Nanobody design against an HPt domain-containing protein from Rhodobacterales

The target is a Rhodobacterales protein containing a histidine phosphotransfer (HPt) domain, and the sequence shown may be only one domain of it. The site is a mostly helical surface that mixes acidic and hydrophobic side chains. The binder is a 126-residue nanobody.

Target sequence: MSLSASKQLPAGLPEVLRAAHDVFINLTTDRILQIEALTVAINKGEDPEPAAREIAQIAHKIAGVAGTLGYPDIGDLARSVEQSLKADILAGAPLQNWSSINPAIEDLLDAMEEVI

Starting nanobody: QVQLVESGGGLVQAGDSLRLSCAASGRGVNLGPMGWFRQALGKEREFVAVIIFINGITYYTDSVKGRFTISRDNAKNTVYLQMNSLKPEDTAVYYCARLLTNDPRYVYSPDDYHYWGQGTQVTVSS

Structure prediction before any mutation:
Amino acid sequence: MSLSASKQLPAGLPEVLRAAHDVFINLTTDRILQIEALTVAINKGEDPEPAAREIAQIAHKIAGVAGTLGYPDIGDLARSVEQSLKADILAGAPLQNWSSINPAIEDLLDAMEEVI
Amino acid sequence: QVQLVESGGGLVQAGDSLRLSCAASGRGVNLGPMGWFRQALGKEREFVAVIIFINGITYYTDSVKGRFTISRDNAKNTVYLQMNSLKPEDTAVYYCARLLTNDPRYVYSPDDYHYWGQGTQVTVSS
Repeated sequence: MSLSASKQLPAGLPEVLRAAHDVFINLTTDRILQIEALTVAINKGEDPEPAAREIAQIAHKIAGVAGTLGYPDIGDLARSVEQSLKADILAGAPLQNWSSINPAIEDLLDAMEEVI
Repeated sequence: QVQLVESGGGLVQAGDSLRLSCAASGRGVNLGPMGWFRQALGKEREFVAVIIFINGITYYTDSVKGRFTISRDNAKNTVYLQMNSLKPEDTAVYYCARLLTNDPRYVYSPDDYHYWGQGTQVTVSS
């Protein structure tokens, strides 16, 4: 059985970006689990503002690189999640729009699961 | 959301074998550890076994080592608990559960697991 398994780079991604791409993919499993655990905490009402800040931070990191690494849909979803969470925090009403943000997070997680 | 469905429970005699299945659906079915817990009548839910997806490492409570085997079928998103040499003290409701971290420090406590199945009864008569 062959143990050689190179993940194919997205179309048009230059080879010089392979290392960054592979790091992004390798982190994606843990980021999915982290975001899901934080949404469970928010839905239970367990310390929800720090959980929202942490999701926004993870989303910020994803949005900063995903498009460049060949995943513009993930990047756009992550930016939308980040911006929506931060806007509620800045307004002094964290998670006031949770009913629309939670489905957006689910869309982001679905997109992330497709690439791992 | 994640759904976990156990099956394979039943009434058996001491010394018999059973195989429990936990079918997982929803987000990240191949991510994070999957474990089995059991709850005997009048007792607290206790850890039985867990498999950590990313490295295949398994852990067992001492009373089942050598008799129970946890395994995973990646293609079916199903975790199994093969229970051999069953004893009356194995009688319990068996629950599968999903943990949203691969850090092995969190595998033992039911309070750390995020999703649970509804349970399947195992009864071992003497």

On the target, one helical stretch contributes Thr29, Asp30, Ile32, Leu33, Glu36, Ala37, Val40 and Lys44. Another contributes Glu106, Leu109, Asp110 and Glu113, followed by Ile116 in a loop. Residues are numbered sequentially along each chain, with no antibody numbering scheme, and all mutations are in the nanobody. Every structure here is computed, so each effect on binding is a prediction and not a measurement.

Variant 1. Ile54Lys, in CDR2, is predicted to be beneficial relative to the starting design. The isoleucine has no stable contact with the target, whereas the lysine forms a salt bridge with target Asp30. The nanobody's Arg98 also gains a salt bridge with target Glu36. A long, positively charged side chain plausibly makes use of a carboxylate that isoleucine cannot pair with. This becomes the best design so far.

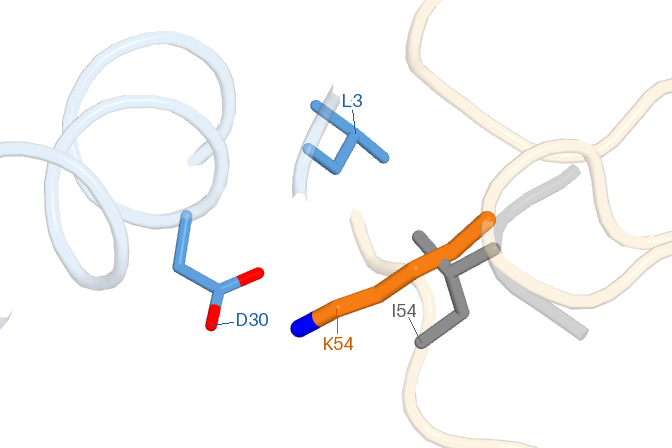
Ile54Lys beside target Leu3 and Asp30, with the old side chain in gray, the new one in orange and target residues in blue. Dashes in these pictures mark polar contacts in a single prediction; a bond that most other predictions lack is treated as absent in the text.

Variant 2. Arg27Leu, in CDR1, is predicted to be deleterious compared with the best design so far. The arginine forms salt bridges with target Glu106, Asp110 and Glu113 and rests against Leu109. Leucine only grazes those acidic residues and Glu36. The likely cost is the loss of both charge and reach at a strongly negative patch, and Arg27 stays.

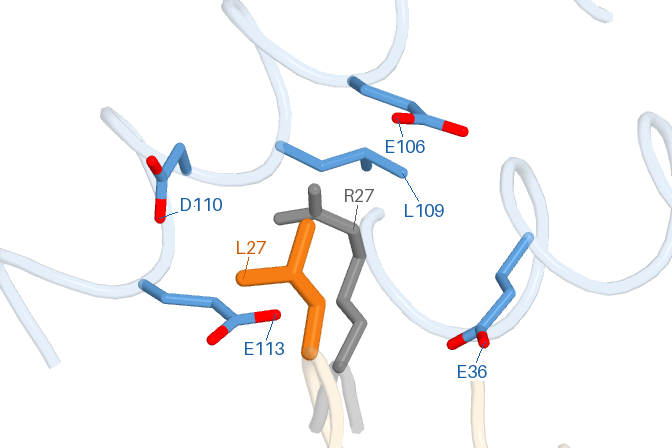
Arg27Leu with target Glu36, Glu106, Leu109, Asp110 and Glu113.

Variant 3. Leu100Phe, in CDR3, is predicted to be strongly deleterious. The leucine sits against target Glu36 and Ala37, but with phenylalanine the complex has no reliable modeled pose. A rigid ring may fit poorly this close to the helix, although there are no new contacts from which to confirm that. Leu100 is retained.

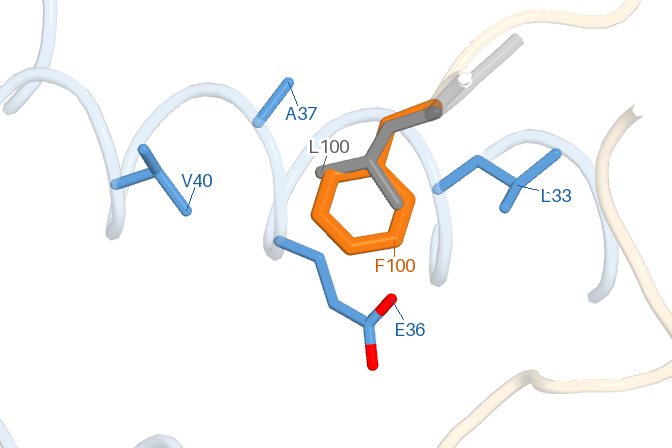
Leu100Phe with target Leu33, Glu36, Ala37 and Val40.

Variant 4. For Gly28His, in CDR1, the predicted effect is beneficial. Glycine offers only a backbone hydrogen bond to target Glu113. Histidine also hydrogen bonds to Glu113 and adds packing against Ile32, Leu109, Asp110 and Glu113. The neighboring nanobody Arg27 gives up its contact with target Leu109 and its salt bridge with Glu113. The trade seems worthwhile because an imidazole ring can both cover hydrophobic surface and bond to a carboxylate. His28 joins Lys54 in the best design so far.

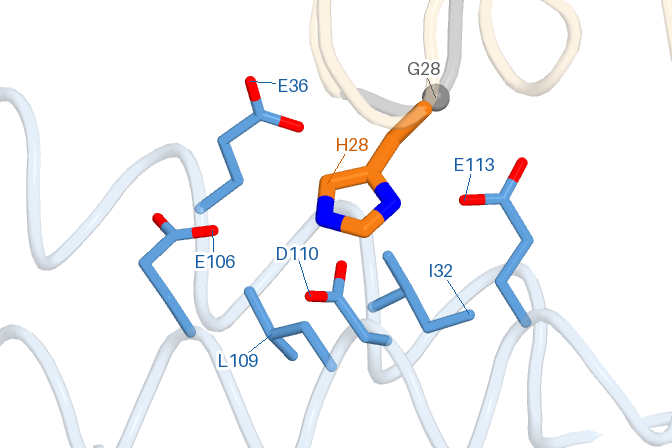
Gly28His among target Ile32, Glu36, Glu106, Leu109, Asp110 and Glu113.

Variant 5. Asn30Arg and Pro33Ala, both in CDR1, are together predicted to be beneficial. Neither original residue holds a steady contact with the target. Arg30 now lies along target Glu113, forming a salt bridge with its side chain and a hydrogen bond to its backbone, while the nanobody's Ala33 makes no lasting contact. Nearby, His28 gains packing on target Glu36, and Leu31 loses touch with target Thr29 and Glu113. The arginine is the more visible explanation, but removing a proline could also reshape the loop, and the pair does not separate these effects. Both mutations are carried forward.

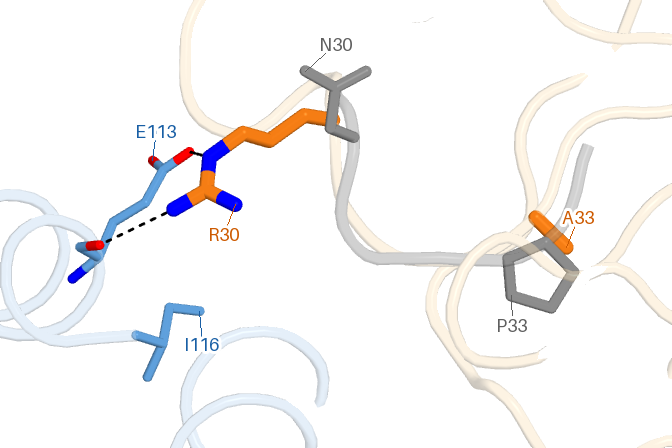
Asn30Arg and Pro33Ala with target Glu113 and Ile116.

Variant 6. The CDR3 pair Leu100Val and His114Asp is predicted to be deleterious. Valine touches the same target residues that leucine does in the best design so far: Leu33, Glu36 and Ala37. Position 114 exchanges histidine's contact with target Ala37 for aspartate's contact with Val40 and a salt bridge with Lys44. The salt bridge from nanobody Lys54 to target Asp30, which has faded from the model of the best design so far, also returns. These contacts do not explain the decline, though the shorter valine might fill its space less well. Neither mutation is kept.

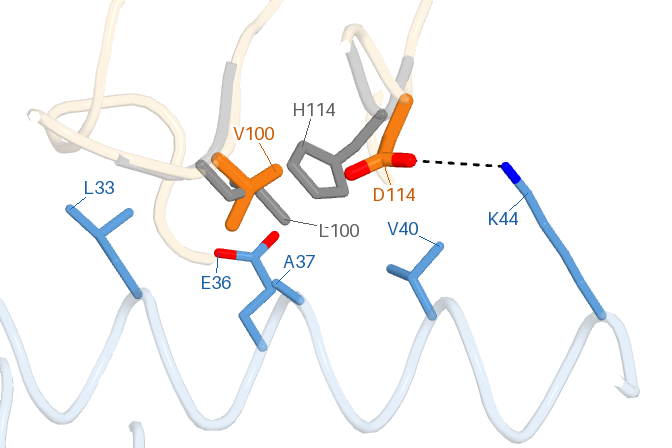
Leu100Val and His114Asp with target Leu33, Glu36, Ala37, Val40 and Lys44.

Variant 7. Combining Gly56Asp in CDR2 with Tyr115Phe in CDR3 is predicted to be neutral. Position 56 has no regular contact with the target as either residue. Phenylalanine keeps the tyrosine's packing on target Val40 but, lacking the hydroxyl, loses the hydrogen bond to Glu36. Nanobody Leu31 regains contact with target Glu113. The hydrogen bond appears dispensable, unless the other changes offset its loss. The best design so far is unchanged.

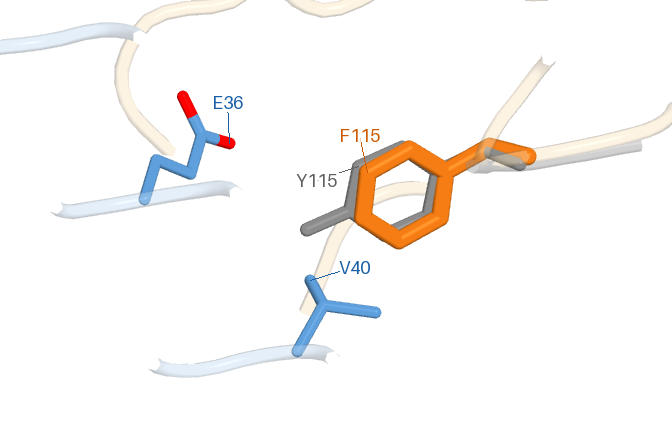
Tyr115Phe with target Glu36 and Val40.

Variant 8. Gly32Ile in CDR1 and Thr101Val in CDR3 are jointly predicted to be strongly deleterious. Both original residues just brush target Leu33, and the double mutant yields no dependable pose. Isoleucine adds considerable bulk where there was no side chain, while valine keeps threonine's shape but removes its hydroxyl. Either could disturb the loops, so the blame cannot be assigned, and both are dropped.

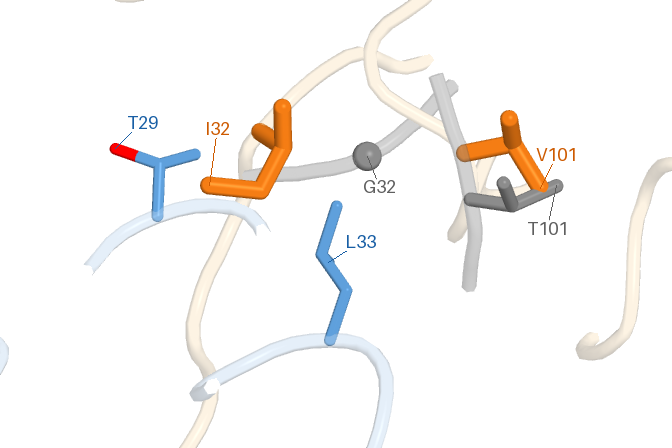
Thr101Val and Gly32Ile with target Thr29 and Leu33.

Variant 9. Met34Ile, in CDR1, is predicted to be neutral. Neither side chain engages the target consistently, and the only gain is the contact between nanobody Leu31 and target Glu113. This fits a conservative hydrophobic exchange away from the interface. Met34 remains.

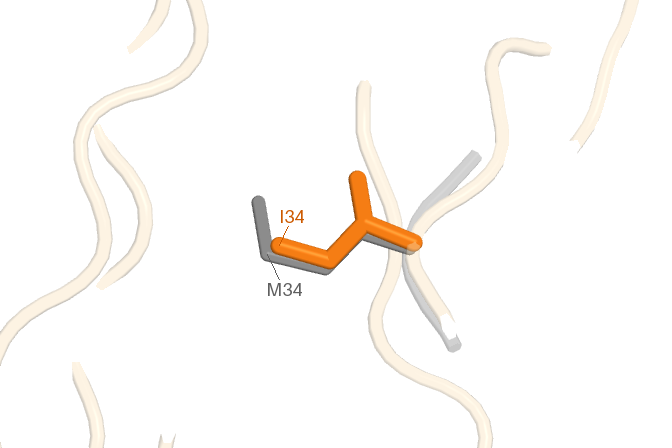
Met34Ile, with no target residue close enough to be drawn.

Variant 10. On its own, His114Asp is predicted to be neutral. Contact again shifts from target Ala37 to Val40, this time without the salt bridge to Lys44. The result suggests that Leu100Val, alone or in combination with the aspartate, accounts for the decline in variant 6. It also shows that the Lys44 pairing is not a dependable feature of the models. His114 is kept.

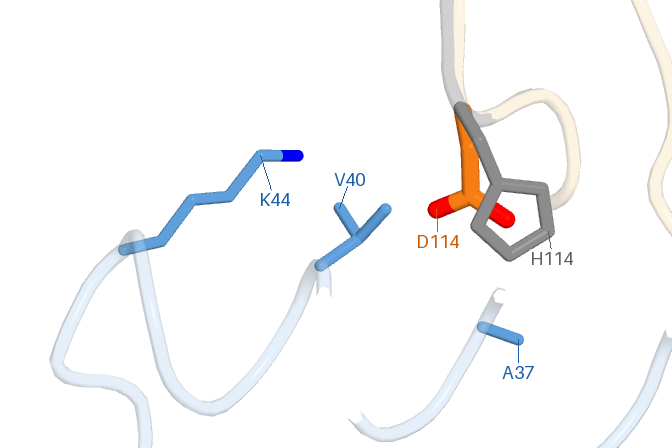
His114Asp with target Ala37, Val40 and Lys44.

Variant 11. A deleterious effect is predicted for Gly32Ala. Alanine turns the glycine's glancing contact with target Leu33 into real packing, but the neighbors pay for it. Nanobody Leu31 loses target Leu33 while picking up Glu113, His28 loses target Glu36, and Asn102 loses its hydrogen bond to target Asp30. Even a methyl group seems to shift the loops, perhaps through crowding or because the backbone needs glycine's flexibility. That reading also fits variant 8, and Gly32 stays.

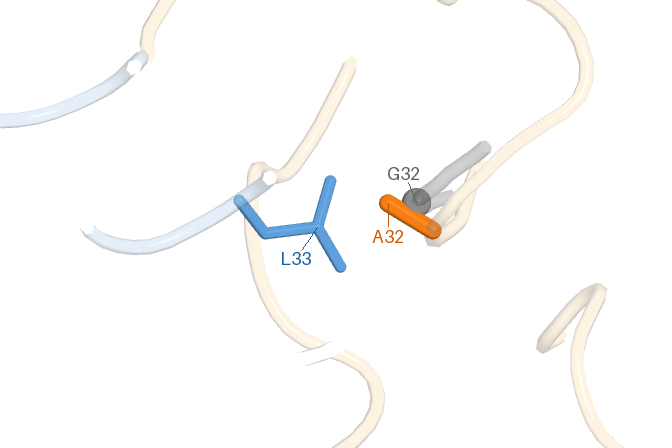
Gly32Ala with target Leu33.

Variant 12. Arg105Ser, in CDR3, is predicted to be neutral. Neither residue has a persistent contact with the target, and once more nanobody Leu31 touches target Glu113. Although the site is acidic, a positive charge that does not engage it seems to add little. The mutation is not adopted.

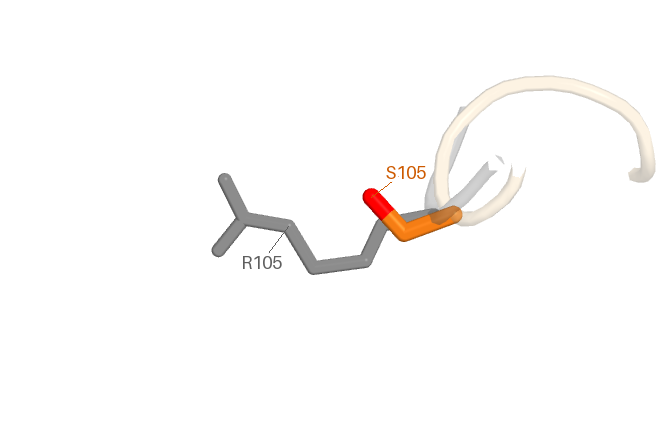
Arg105Ser, with no target residue near enough to appear.

Variant 13. Reverting to glycine with His28Gly is predicted to be strongly deleterious. In the best design so far, the histidine packs against target Glu36, Leu109 and Asp110 and hydrogen bonds to Glu106 and Glu113. Glycine makes only faint contact with Glu113. Nanobody Arg27 recovers its contact with target Leu109, but Arg30 loses its packing and backbone hydrogen bond at target Glu113, and Asn102 loses its bond to target Asp30. His28 therefore appears to hold its neighbors in place as well as making contacts of its own, and it is retained.

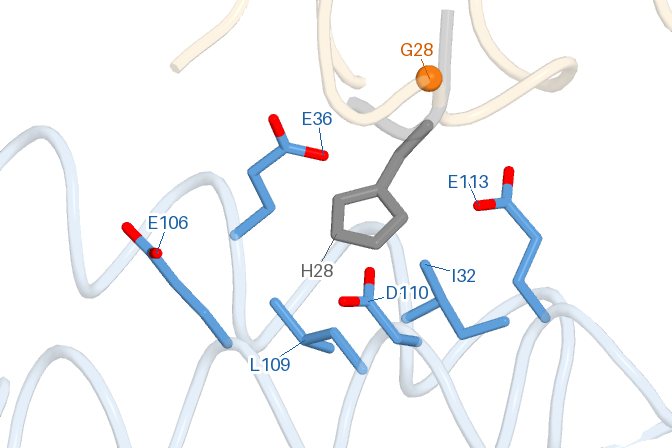
His28Gly among target Ile32, Glu36, Glu106, Leu109, Asp110 and Glu113.

Variant 14. Leu100Tyr is predicted to be strongly deleterious. Tyrosine keeps the leucine's contacts with target Leu33, Glu36 and Ala37 and extends to Val40, but the rest of the interface rearranges. Nanobody Arg27 gains salt bridges with target Glu36 and Glu113 and packing on Leu109. Meanwhile His28 loses its packing on target Asp110, Arg30 its packing on target Glu113, and Asn102 its hydrogen bond to target Asp30. The larger ring probably changes how the nanobody sits, so the extra contacts do not amount to a better fit. Leu100 stays.

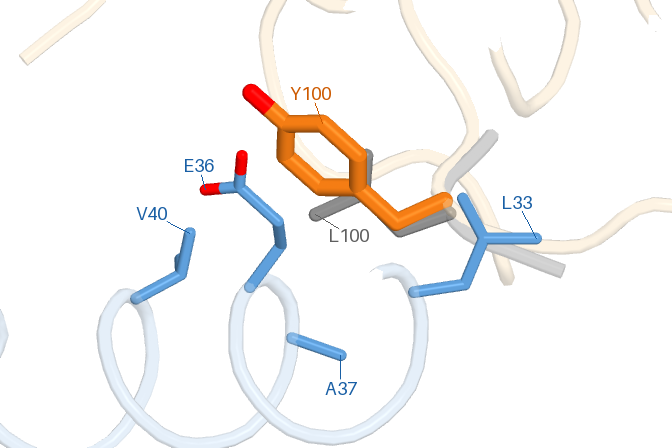
Leu100Tyr with target Leu33, Glu36, Ala37 and Val40.

Variant 15. Leu31Tyr in CDR1, paired with Leu100Tyr, is predicted to be strongly deleterious. Leu31 normally rests on the hydrophobic target residues Ile32, Leu33 and Ile116, and Leu100 on target Leu33, Glu36 and Ala37. With both tyrosines, no trustworthy pose emerges. Since Leu100Tyr is already very costly alone, this says little about position 31 itself. Both leucines are kept.

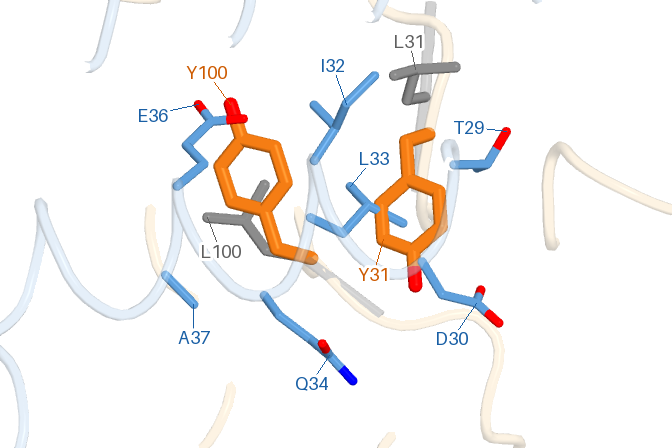
Leu100Tyr and Leu31Tyr laid onto the earlier design's pose, with target Thr29, Asp30, Ile32, Leu33, Gln34, Glu36 and Ala37.

Variant 16. The prediction for Ser109Asn, in CDR3, is neutral. Neither small polar residue makes a stable contact with the target. The contact between nanobody Leu31 and target Glu113 appears again, and its recurrence across unrelated neutral variants suggests that it is marginal. Ser109 is left in place.

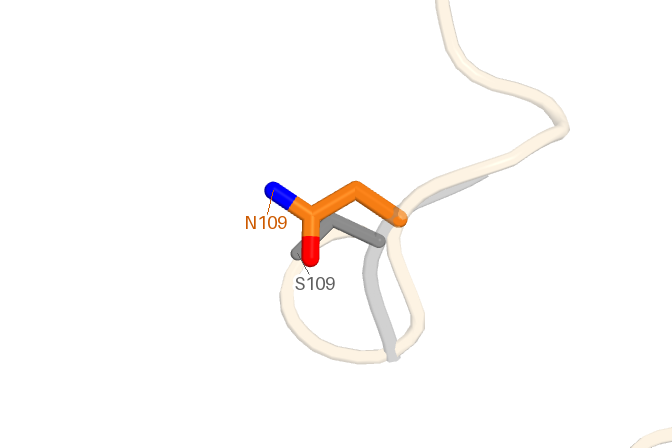
Ser109Asn, with no target residue within drawing range.

The best design overall is variant 5, which carries Gly28His, Asn30Arg, Pro33Ala and Ile54Lys. It is predicted to bind far better than the starting nanobody, and its interface is modeled with confidence.

Final nanobody: QVQLVESGGGLVQAGDSLRLSCAASGRHVRLGAMGWFRQALGKEREFVAVIIFKNGITYYTDSVKGRFTISRDNAKNTVYLQMNSLKPEDTAVYYCARLLTNDPRYVYSPDDYHYWGQGTQVTVSS

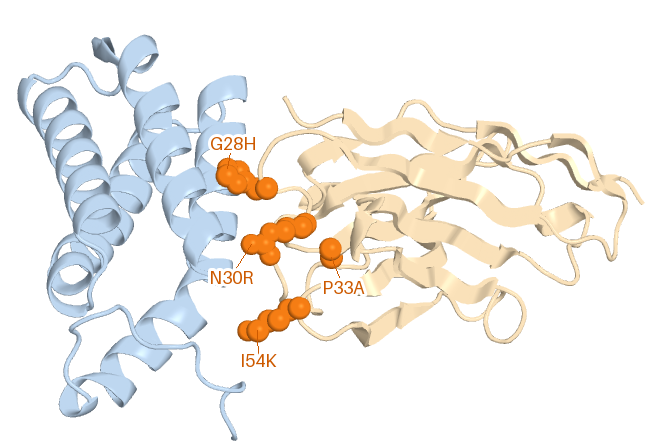
The whole final complex, with the target in pale blue, the nanobody in pale orange and the side chains that differ from the start as orange spheres.

The predictions favor a binder that meets the target's Glu106, Asp110 and Glu113 with positive charge and hydrogen bonds. CDR1 supplies these through arginine at position 27, histidine at 28 and arginine at 30. The case is clearest for His28, which is predicted to help when added and to cost heavily when removed, while Arg30 is tested only alongside Ala33. Nanobody Arg98 and Asn102 add polar contacts with target Glu36 and Asp30, respectively. Lysine at position 54 is also favored, although its salt bridge with target Asp30 is not a steady part of the final model.

Around target Leu33, the predictions favor aliphatic packing of the right size: leucine at nanobody position 100, with Leu31 also covering target Ile32 and Ile116, and glycine at nanobody position 32. They argue against aromatic rings at 100, probably against valine there too, and against adding a side chain at 32 or replacing Arg27 with leucine. The substitutions tried at nanobody positions 34, 56, 105, 109, 114 and 115 make little predicted difference. A new contact is not enough by itself, particularly when it comes at the expense of those made by His28, Arg30 and Asn102.